The target, a helix-turn-helix type 11 domain-containing protein: MVDPGRETQYTESDVIEVFRDRTDYAEPLTASEVAEQLGCSRRTALNRLHDLQDETDVTSKKVGGRSRVWWIPVRMDG

The starting antibody Fv: VH: QVQLVQSGAEVKKPGASVKVSCKAFGYTFTKYDIHWVRQAPGQGLEWVGWIRPRKGETNYAQKFQGRVTMTRDTSISTAYMELSRLRSDDTAVYYCARSFGIINIFFIWGQGTMVTVSS VL: DIQMTQSPSSVSASVGDRVTIACRASESIRHHLNWYQQRPGKAPQLLIYAASQLQSGVPSRFSGSGSGTDFTLTINSLQPEDFATYYCQQDYRTPYTFGGGTKLEIK

This is the structural model for those sequences.
Amino acid sequence: MVDPGRETQYTESDVIEVFRDRTDYAEPLTASEVAEQLGCSRRTALNRLHDLQDETDVTSKKVGGRSRVWWIPVRMDG
Amino acid sequence: QVQLVQSGAEVKKPGASVKVSCKAFGYTFTKYDIHWVRQAPGQGLEWVGWIRPRKGETNYAQKFQGRVTMTRDTSISTAYMELSRLRSDDTAVYYCARSFGIINIFFIWGQGTMVTVSS
Amino acid sequence: DIQMTQSPSSVSASVGDRVTIACRASESIRHHLNWYQQRPGKAPQLLIYAASQLQSGVPSRFSGSGSGTDFTLTINSLQPEDFATYYCQQDYRTPYTFGGGTKLEIK
Repeated sequence: MVDPGRETQYTESDVIEVFRDRTDYAEPLTASEVAEQLGCSRRTALNRLHDLQDETDVTSKKVGGRSRVWWIPVRMDG
Repeated sequence: QVQLVQSGAEVKKPGASVKVSCKAFGYTFTKYDIHWVRQAPGQGLEWVGWIRPRKGETNYAQKFQGRVTMTRDTSISTAYMELSRLRSDDTAVYYCARSFGIINIFFIWGQGTMVTVSS
Repeated sequence: DIQMTQSPSSVSASVGDRVTIACRASESIRHHLNWYQQRPGKAPQLLIYAASQLQSGVPSRFSGSGSGTDFTLTINSLQPEDFATYYCQQDYRTPYTFGGGTKLEIK
């Protein structure tokens, strides 16, 4: 019996819904916070967050040395 | 400056097709969905569908399924909407609008393209 | 499909008035409701997203409230430029439907 792991159970859409669940879509989250809300490993959440950053407007910034925060930039000036 | 610029007005006969273009400026075209919304004269807004430019994925309102085709050319940052088998009740202004990527809030709108279908 | 019902369909008001526009969804859409302003001959412009979040550059006399099925746009102290048509729109599930619109006219 092979469990394909939590990574295959969690899609980019699931991660997107973590952000959409908030009324401030631009509120920054860590991979650990996303993982906690989804009930998946930090590695799974991080992999999906990197996929989203490559494919969409999901953005990240390094903070505090080893920490990275992620958000959807919804403020559009211009 | 972020903006969407659409092709000019079209006059068509019933049964013809129309293809409207929407050129994007000032942002990474492949990272944001383009939605199409139409407005018949004196009427409200009606969502037609979206295209996700990176892979060309689309989602159409059922009302238009089978008559609408949305495409894009990423090399020129341009989205297209083609509507076939035109009827007089397809007469409308057709807008393209950019969402916030996967968040379906229509912040940036094109200027609109009037499509008139008459005999 | 999620139906969006706006009321009233039109309202006449004077500069300086307070106007309230209602939008009702046929099922819960949580906070996934946006408000747009459309001036005659122009494309719609975003006013409010996520039910209550004021878009950058929109005057503070505009506000939104509600969640679930019942939503309200309020305009305090109307200005001449506010005479336009207003639309609510749900972005909860496709097709992303709009309300029928509320035309705000000068009395």

The site spanned two helical stretches of the target, around Arg20 and Glu55, and loop residues including Tyr25, Thr56, Asp57, Ile72 and Val74. The heavy chain (HC) laid its hydrophobic CDR-H3 across Ile16, Tyr25 and Ile72, while the light chain (LC) met Arg20 through Thr23. Binder residues here carry HC or LC and are numbered sequentially along each chain; unlabelled residues are the target's.

All structures and binding outcomes were computed predictions, never assay measurements. Each step began from the best design so far, called the reference.

The first step evaluated HC Lys31Arg, HC Ile102Phe and LC His31Asp, and gave a far looser predicted binder than the reference. No reliable pose emerged, so the new contacts were unknown. LC His31 had rested against Asp21, where an aspartate might be repelled, but either HC change could also have contributed.

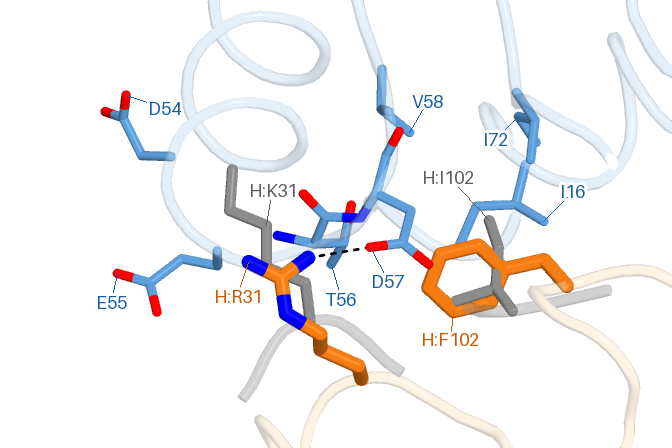
HC Ile102Phe and HC Lys31Arg near Ile16, Thr56 and Ile72, with old side chains gray, new ones orange and target residues blue. Throughout, dashed lines are the polar contacts of just the one model drawn; a bond that most other predictions lack is treated as absent in the text.

For HC Ile102Val with HC Ile103Val, the prediction was little effect on binding, and the reference stayed. HC Val102 still touched Ile16, Thr56 and Ile72, and HC Val103 kept Arg20, Tyr25 and Ile72. Smaller beta-branched side chains apparently sufficed here.

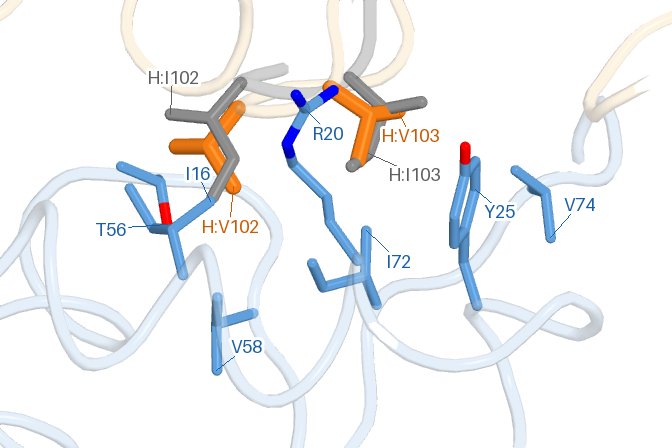
HC Ile102Val and HC Ile103Val beside Ile16, Arg20, Tyr25 and Ile72.

The binder bearing LC His31Gly, LC His32Trp and LC Gln53Ser was predicted to engage far less tightly. It could not be placed with confidence. The histidines had together covered Arg20 through Thr23, whereas LC Gln53 only grazed Thr23, so their loss was the likelier cause.

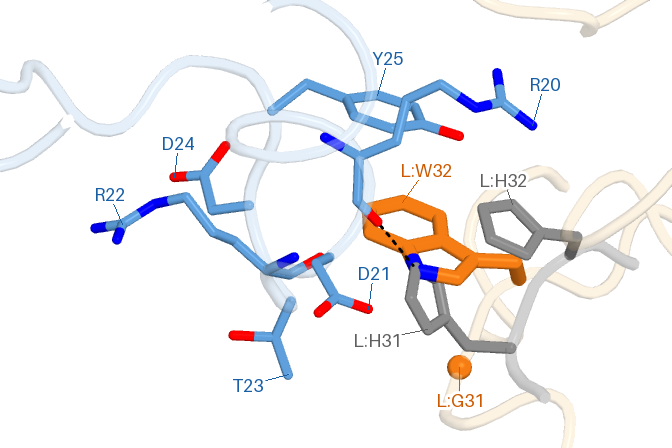
LC His32Trp and LC His31Gly along Arg20 through Tyr25.

HC Phe100Ser with HC Phe107Met seemed to enhance predicted affinity, and this design became the reference. HC position 100 traded packing on Val74 for a hydrogen bond to Asp57, while HC position 107 moved from Met76 to Val74. The pair plausibly gave the carboxylate a polar partner while keeping the valine covered, outweighing a lost salt bridge between HC Arg54 and Glu55.

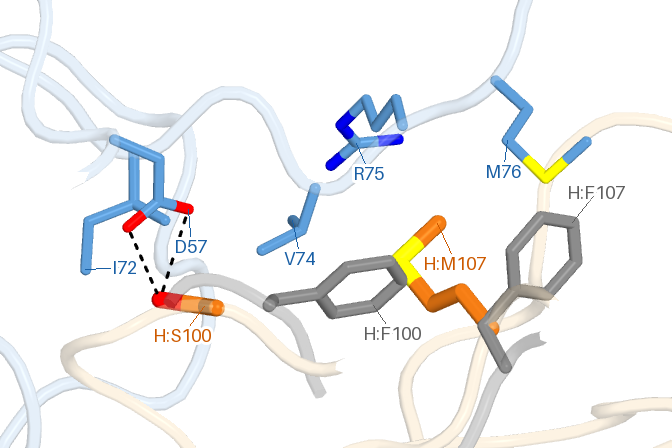
HC Phe100Ser and HC Phe107Met with Asp57, Val74 and Met76.

Following LC Arg30Tyr, LC Gln53Asn and LC Gln55Glu, the complex showed greatly impaired predicted binding. LC Asn53 gained a hydrogen bond to the Thr23 backbone, and LC Glu55 remained peripheral. LC Tyr30, however, found no lasting contact where arginine had formed a salt bridge with Asp21, probably the main cost.

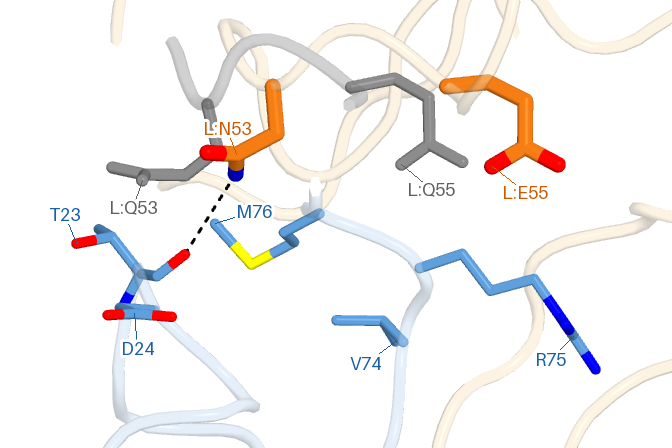
LC Gln53Asn and LC Gln55Glu near Thr23 and Arg75.

Modelled engagement by the HC Gly101Val, HC Ile102Val and LC Tyr92Asp variant intensified, making it the reference. HC Val101 packed against Thr56, replacing glycine's backbone hydrogen bond to Asp57. HC Val102 left Thr56 and Val58, reaching Phe19 and bonding through its backbone to Arg20. LC Asp92 kept a backbone bond to Arg20, LC His32 added a hydrogen bond to that arginine, and LC Arg30 paired with Glu17. No single change could be credited.

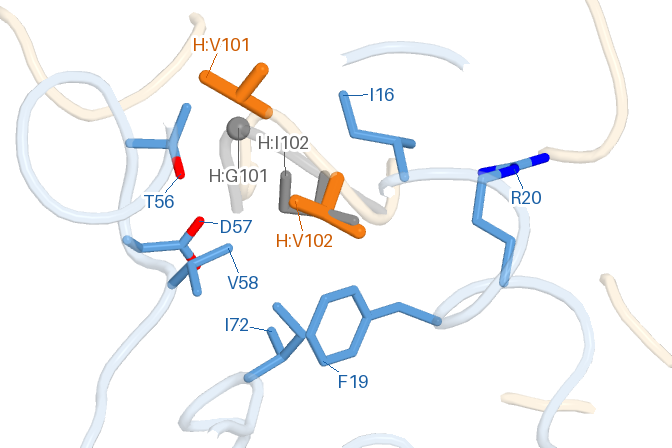
HC Ile102Val and HC Gly101Val among Ile16, Phe19, Arg20 and Thr56.

HC Val102Phe and LC Ser56Leu were evaluated next, giving a predicted binder about as tight as the reference, which was retained. The phenylalanine kept Ile16 but lost Phe19, Ile72 and the bond to Arg20; LC Leu56 merely brushed Arg75. New contacts elsewhere, including HC Ile103 against Ile16, may have compensated.

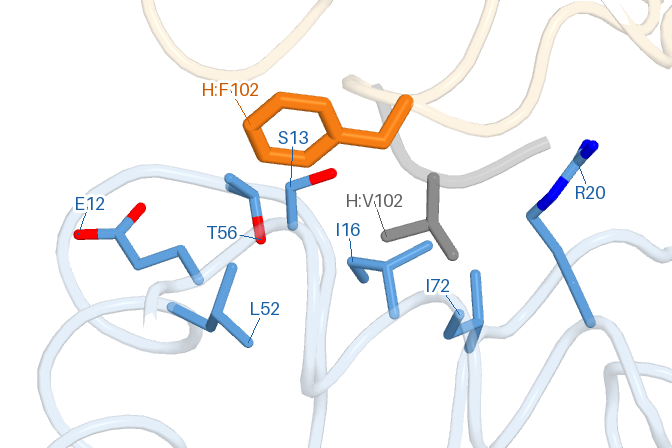
HC Val102Phe near Ile16, Arg20 and Ile72.

The computed verdict on HC Val101Ile, HC Ile108Arg and LC His32Tyr was that they hurt binding. HC Ile101 still met Thr56, and HC Arg108 hardly reached Asp77. LC Tyr32 kept the bond to the Arg20 backbone but lost histidine's other hydrogen bond to that residue. LC Asp92 also released Arg20 and LC Arg30 released Glu17, suggesting a weakened polar network.

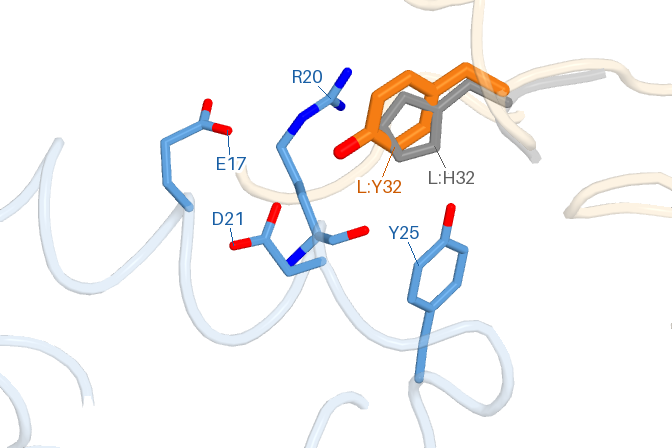
LC His32Tyr with Glu17, Arg20, Asp21 and Tyr25.

The binder carrying HC Ile103Leu and LC Ala50Val was expected to hold the target far less tightly. HC Leu103 kept Tyr25 but lost Arg20 and Ile72. LC Val50 still touched Tyr25, while HC Ile105 no longer did. Altered branching and added bulk may both have disturbed the fit around this ring.

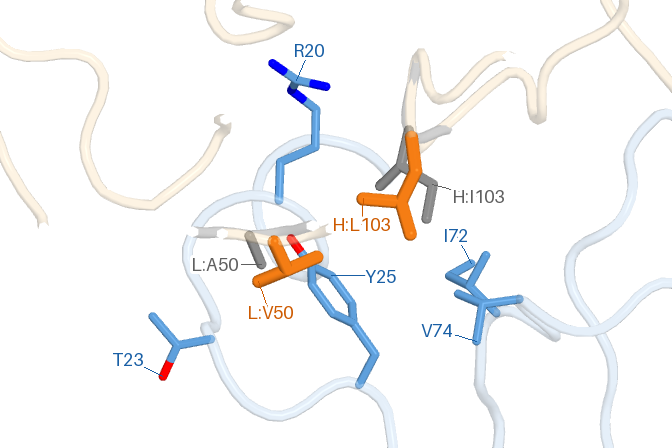
HC Ile103Leu and LC Ala50Val around Arg20, Tyr25 and Ile72.

HC Thr30Arg, LC Tyr49Met and LC Ala50Ile seemed to diminish predicted affinity. HC Arg30 gained a hydrogen bond to the Asp54 backbone, and LC Ile50 stayed on Tyr25. But LC Met49 touched only Val74, where tyrosine had also reached Tyr25, and HC Met107 lost Val74. Poorer packing plausibly outweighed the new bond.

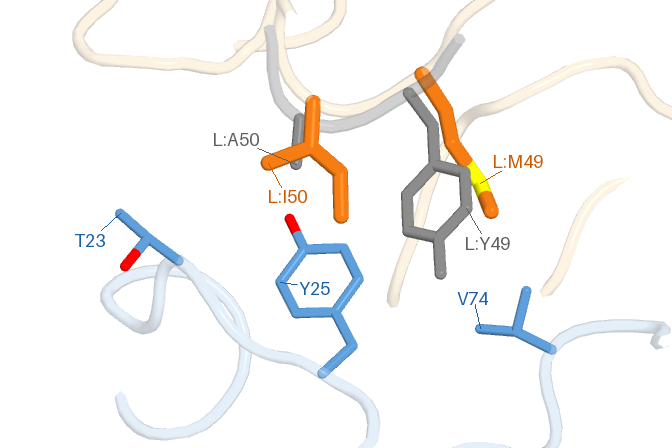
LC Ala50Ile and LC Tyr49Met beside Thr23, Tyr25 and Val74.

After HC Tyr32Asp and HC Ile108Leu, the modelled complex showed impaired binding. HC position 108 was marginal before and after. HC Tyr32 had lain against Asp57, and its replacement put two negative charges close together, the likelier explanation.

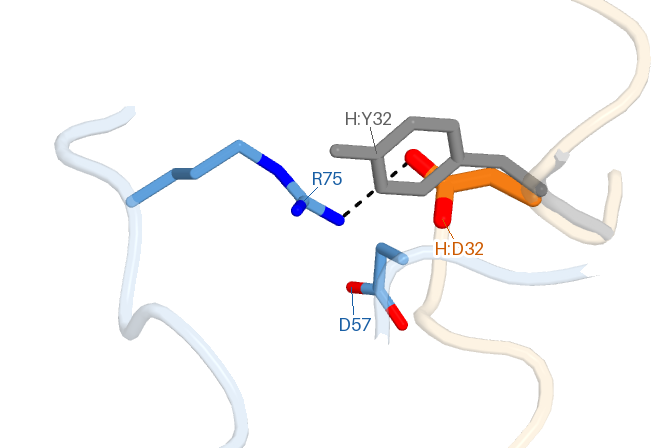
HC Tyr32Asp with Asp57 and Arg75.

Predicted engagement by the HC Lys31Arg, LC His32Val and LC Ala50Phe variant waned sharply. HC Arg31 bonded to the backbone of Asp54 and Thr56 instead of Gln53 and Asp57. LC Val32 abandoned Arg20 for Tyr25, and LC Phe50 spread from Tyr25 onto Val74. Losing histidine's hydrogen bonds probably mattered, but the whole pose shifted, obscuring individual effects.

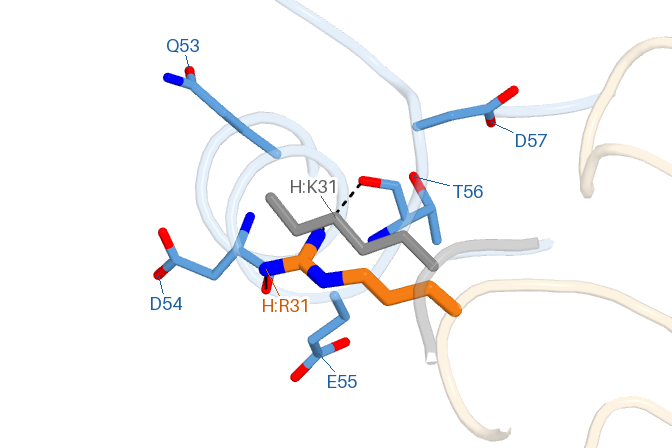
HC Lys31Arg along Gln53 through Asp57.

The next step evaluated HC Val101Asn, LC His32Gln and LC Gln55Val, yielding a looser predicted binder. HC Asn101 retained Thr56, and LC Val55 picked up Met76. LC Gln32 hydrogen-bonded to Tyr25 instead of Arg20, suggesting that polarity alone could not reproduce histidine's geometry.

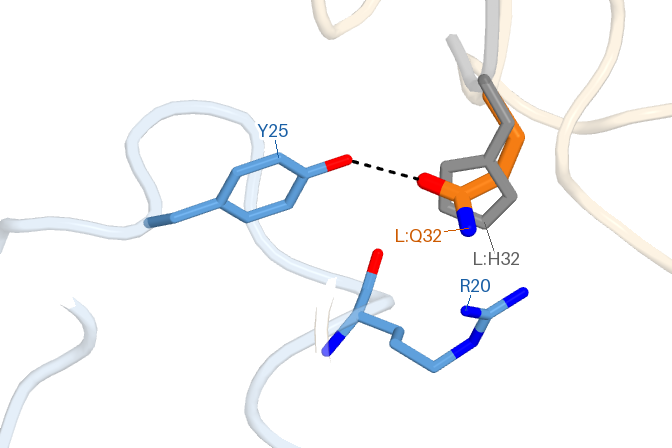
LC His32Gln with Arg20 and Tyr25.

For HC Ser100Phe, HC Val101Gly and HC Met107Asn, the prediction was that binding suffered. HC Phe100 lay against Asp57 and Val74 without serine's hydrogen bond. HC Gly101 recovered its backbone bond to Asp57 but gave up Thr56, and HC Asn107 lost Val74 and Met76. A short polar side chain presumably suited that hydrophobic patch poorly.

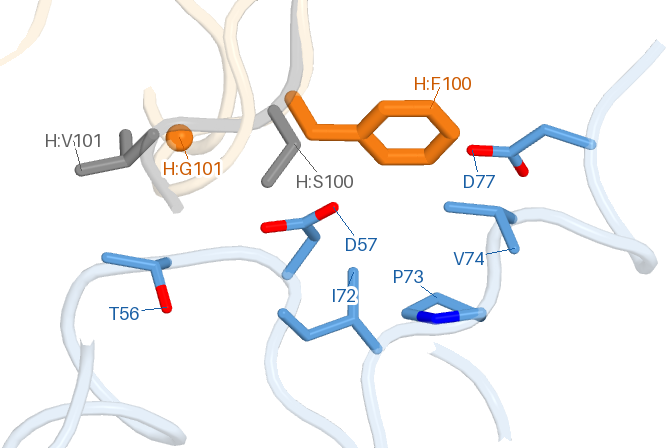
HC Ser100Phe and HC Val101Gly near Thr56, Asp57 and Val74.

The binder bearing HC Val102Ile, LC His31Tyr and LC Asp92Glu was computed to engage far less tightly. HC Ile102 exchanged Phe19 for Val58, and LC Glu92 preserved the backbone bond to Arg20. LC Tyr31 kept only Thr23, forfeiting hydrogen bonds to the Arg20 and Arg22 backbone, which made it the leading suspect.

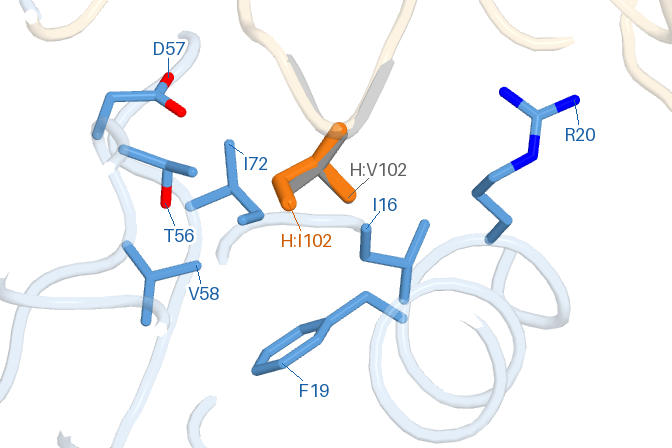
HC Val102Ile among Ile16, Phe19, Val58 and Ile72.

HC Tyr32Lys with HC Arg54Tyr appeared to lower predicted affinity. HC Lys32 added a salt bridge to Asp57, and HC Tyr54 still leaned on Glu55, so the local contacts did not explain the result. Farther away, LC His31 lost packing on Asp21 and Arg22, and LC Tyr49 lost Tyr25, which may have offset the gain.

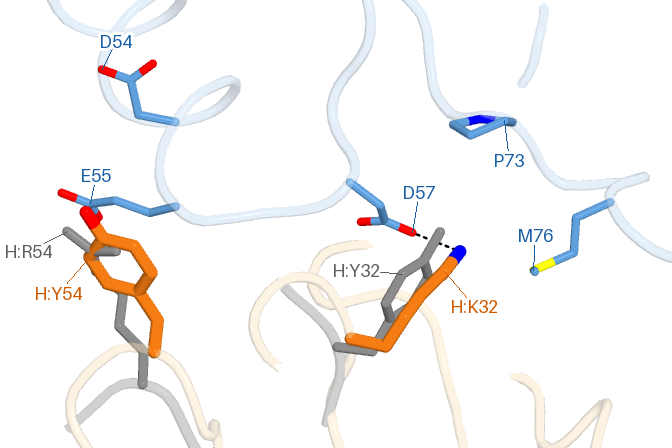
HC Tyr32Lys and HC Arg54Tyr beside Glu55 and Asp57.

Following HC Thr30Arg, HC Met107Leu and LC Gln55Val, predicted binding was essentially unchanged, and the reference stood. HC Arg30 again bonded to the Asp54 backbone, while LC Val55 made no persistent contact. HC Leu107 kept Val74 and Met76 and added Arg75, suggesting that another aliphatic residue could serve there.

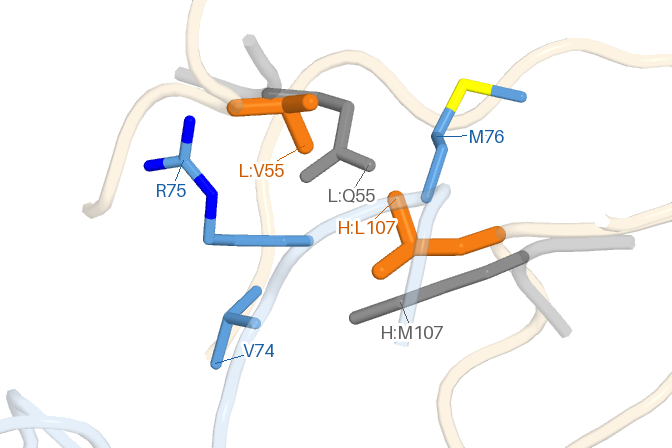
HC Met107Leu and LC Gln55Val with Val74, Arg75 and Met76.

Computed engagement by the HC Ile103Ser, HC Met107Leu and LC Tyr49Ile variant fell steeply. HC Ser103 lost Arg20 and Ile72, HC Leu107 slipped off Val74, and LC Ile49 lost Tyr25, as did HC Ile105 and LC Ala50. Since HC Leu107 had just been tolerated, the other two changes were the likelier causes.

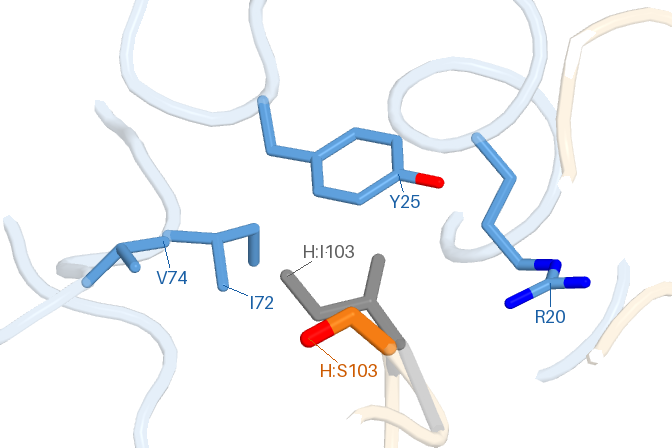
HC Ile103Ser near Arg20, Tyr25 and Ile72.

The best design overall came from the sixth step and carried HC Phe100Ser, HC Gly101Val, HC Ile102Val, HC Phe107Met and LC Tyr92Asp. It was predicted to bind far better than the start, with moderate confidence in its modelled interface.

Its sequence: VH: QVQLVQSGAEVKKPGASVKVSCKAFGYTFTKYDIHWVRQAPGQGLEWVGWIRPRKGETNYAQKFQGRVTMTRDTSISTAYMELSRLRSDDTAVYYCARSSVVINIFMIWGQGTMVTVSS VL: DIQMTQSPSSVSASVGDRVTIACRASESIRHHLNWYQQRPGKAPQLLIYAASQLQSGVPSRFSGSGSGTDFTLTINSLQPEDFATYYCQQDDRTPYTFGGGTKLEIK

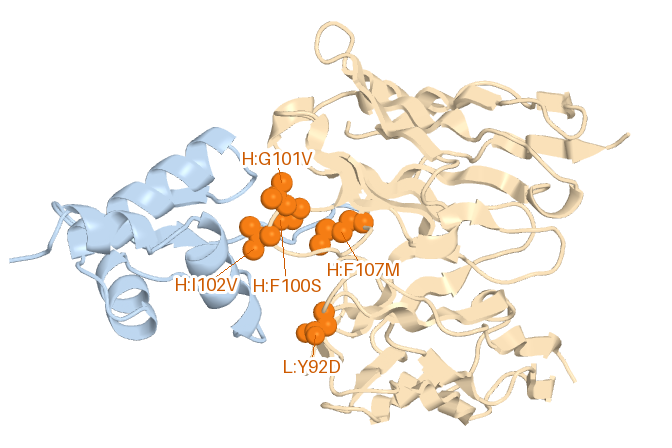
The whole final complex, with the target pale blue, the binder pale orange and side chains differing from the start as orange spheres.

The predictions favored a binder that surrounded Arg20 with hydrogen bonds and covered the neighboring hydrophobic surface without crowding it. On the polar side, that meant LC His31 and LC His32, backbone bonds from LC Asp91 and LC Asp92, and a positive LC Arg30 for Glu17 and Asp21. For packing, it meant valines at HC 101 and HC 102, a beta-branched hydrophobe at HC 103, and HC Ile105, aromatic LC Tyr49 and small LC Ala50 around Tyr25. Asp57 was best served by HC Ser100 and HC Tyr32, and Val74 and Met76 by methionine or leucine at HC 107.

Although changes always came in groups, the predictions argued against replacing either LC histidine, enlarging LC Ala50, putting either charge at HC 32, or giving up the reach of HC 103 to Arg20 and Ile72.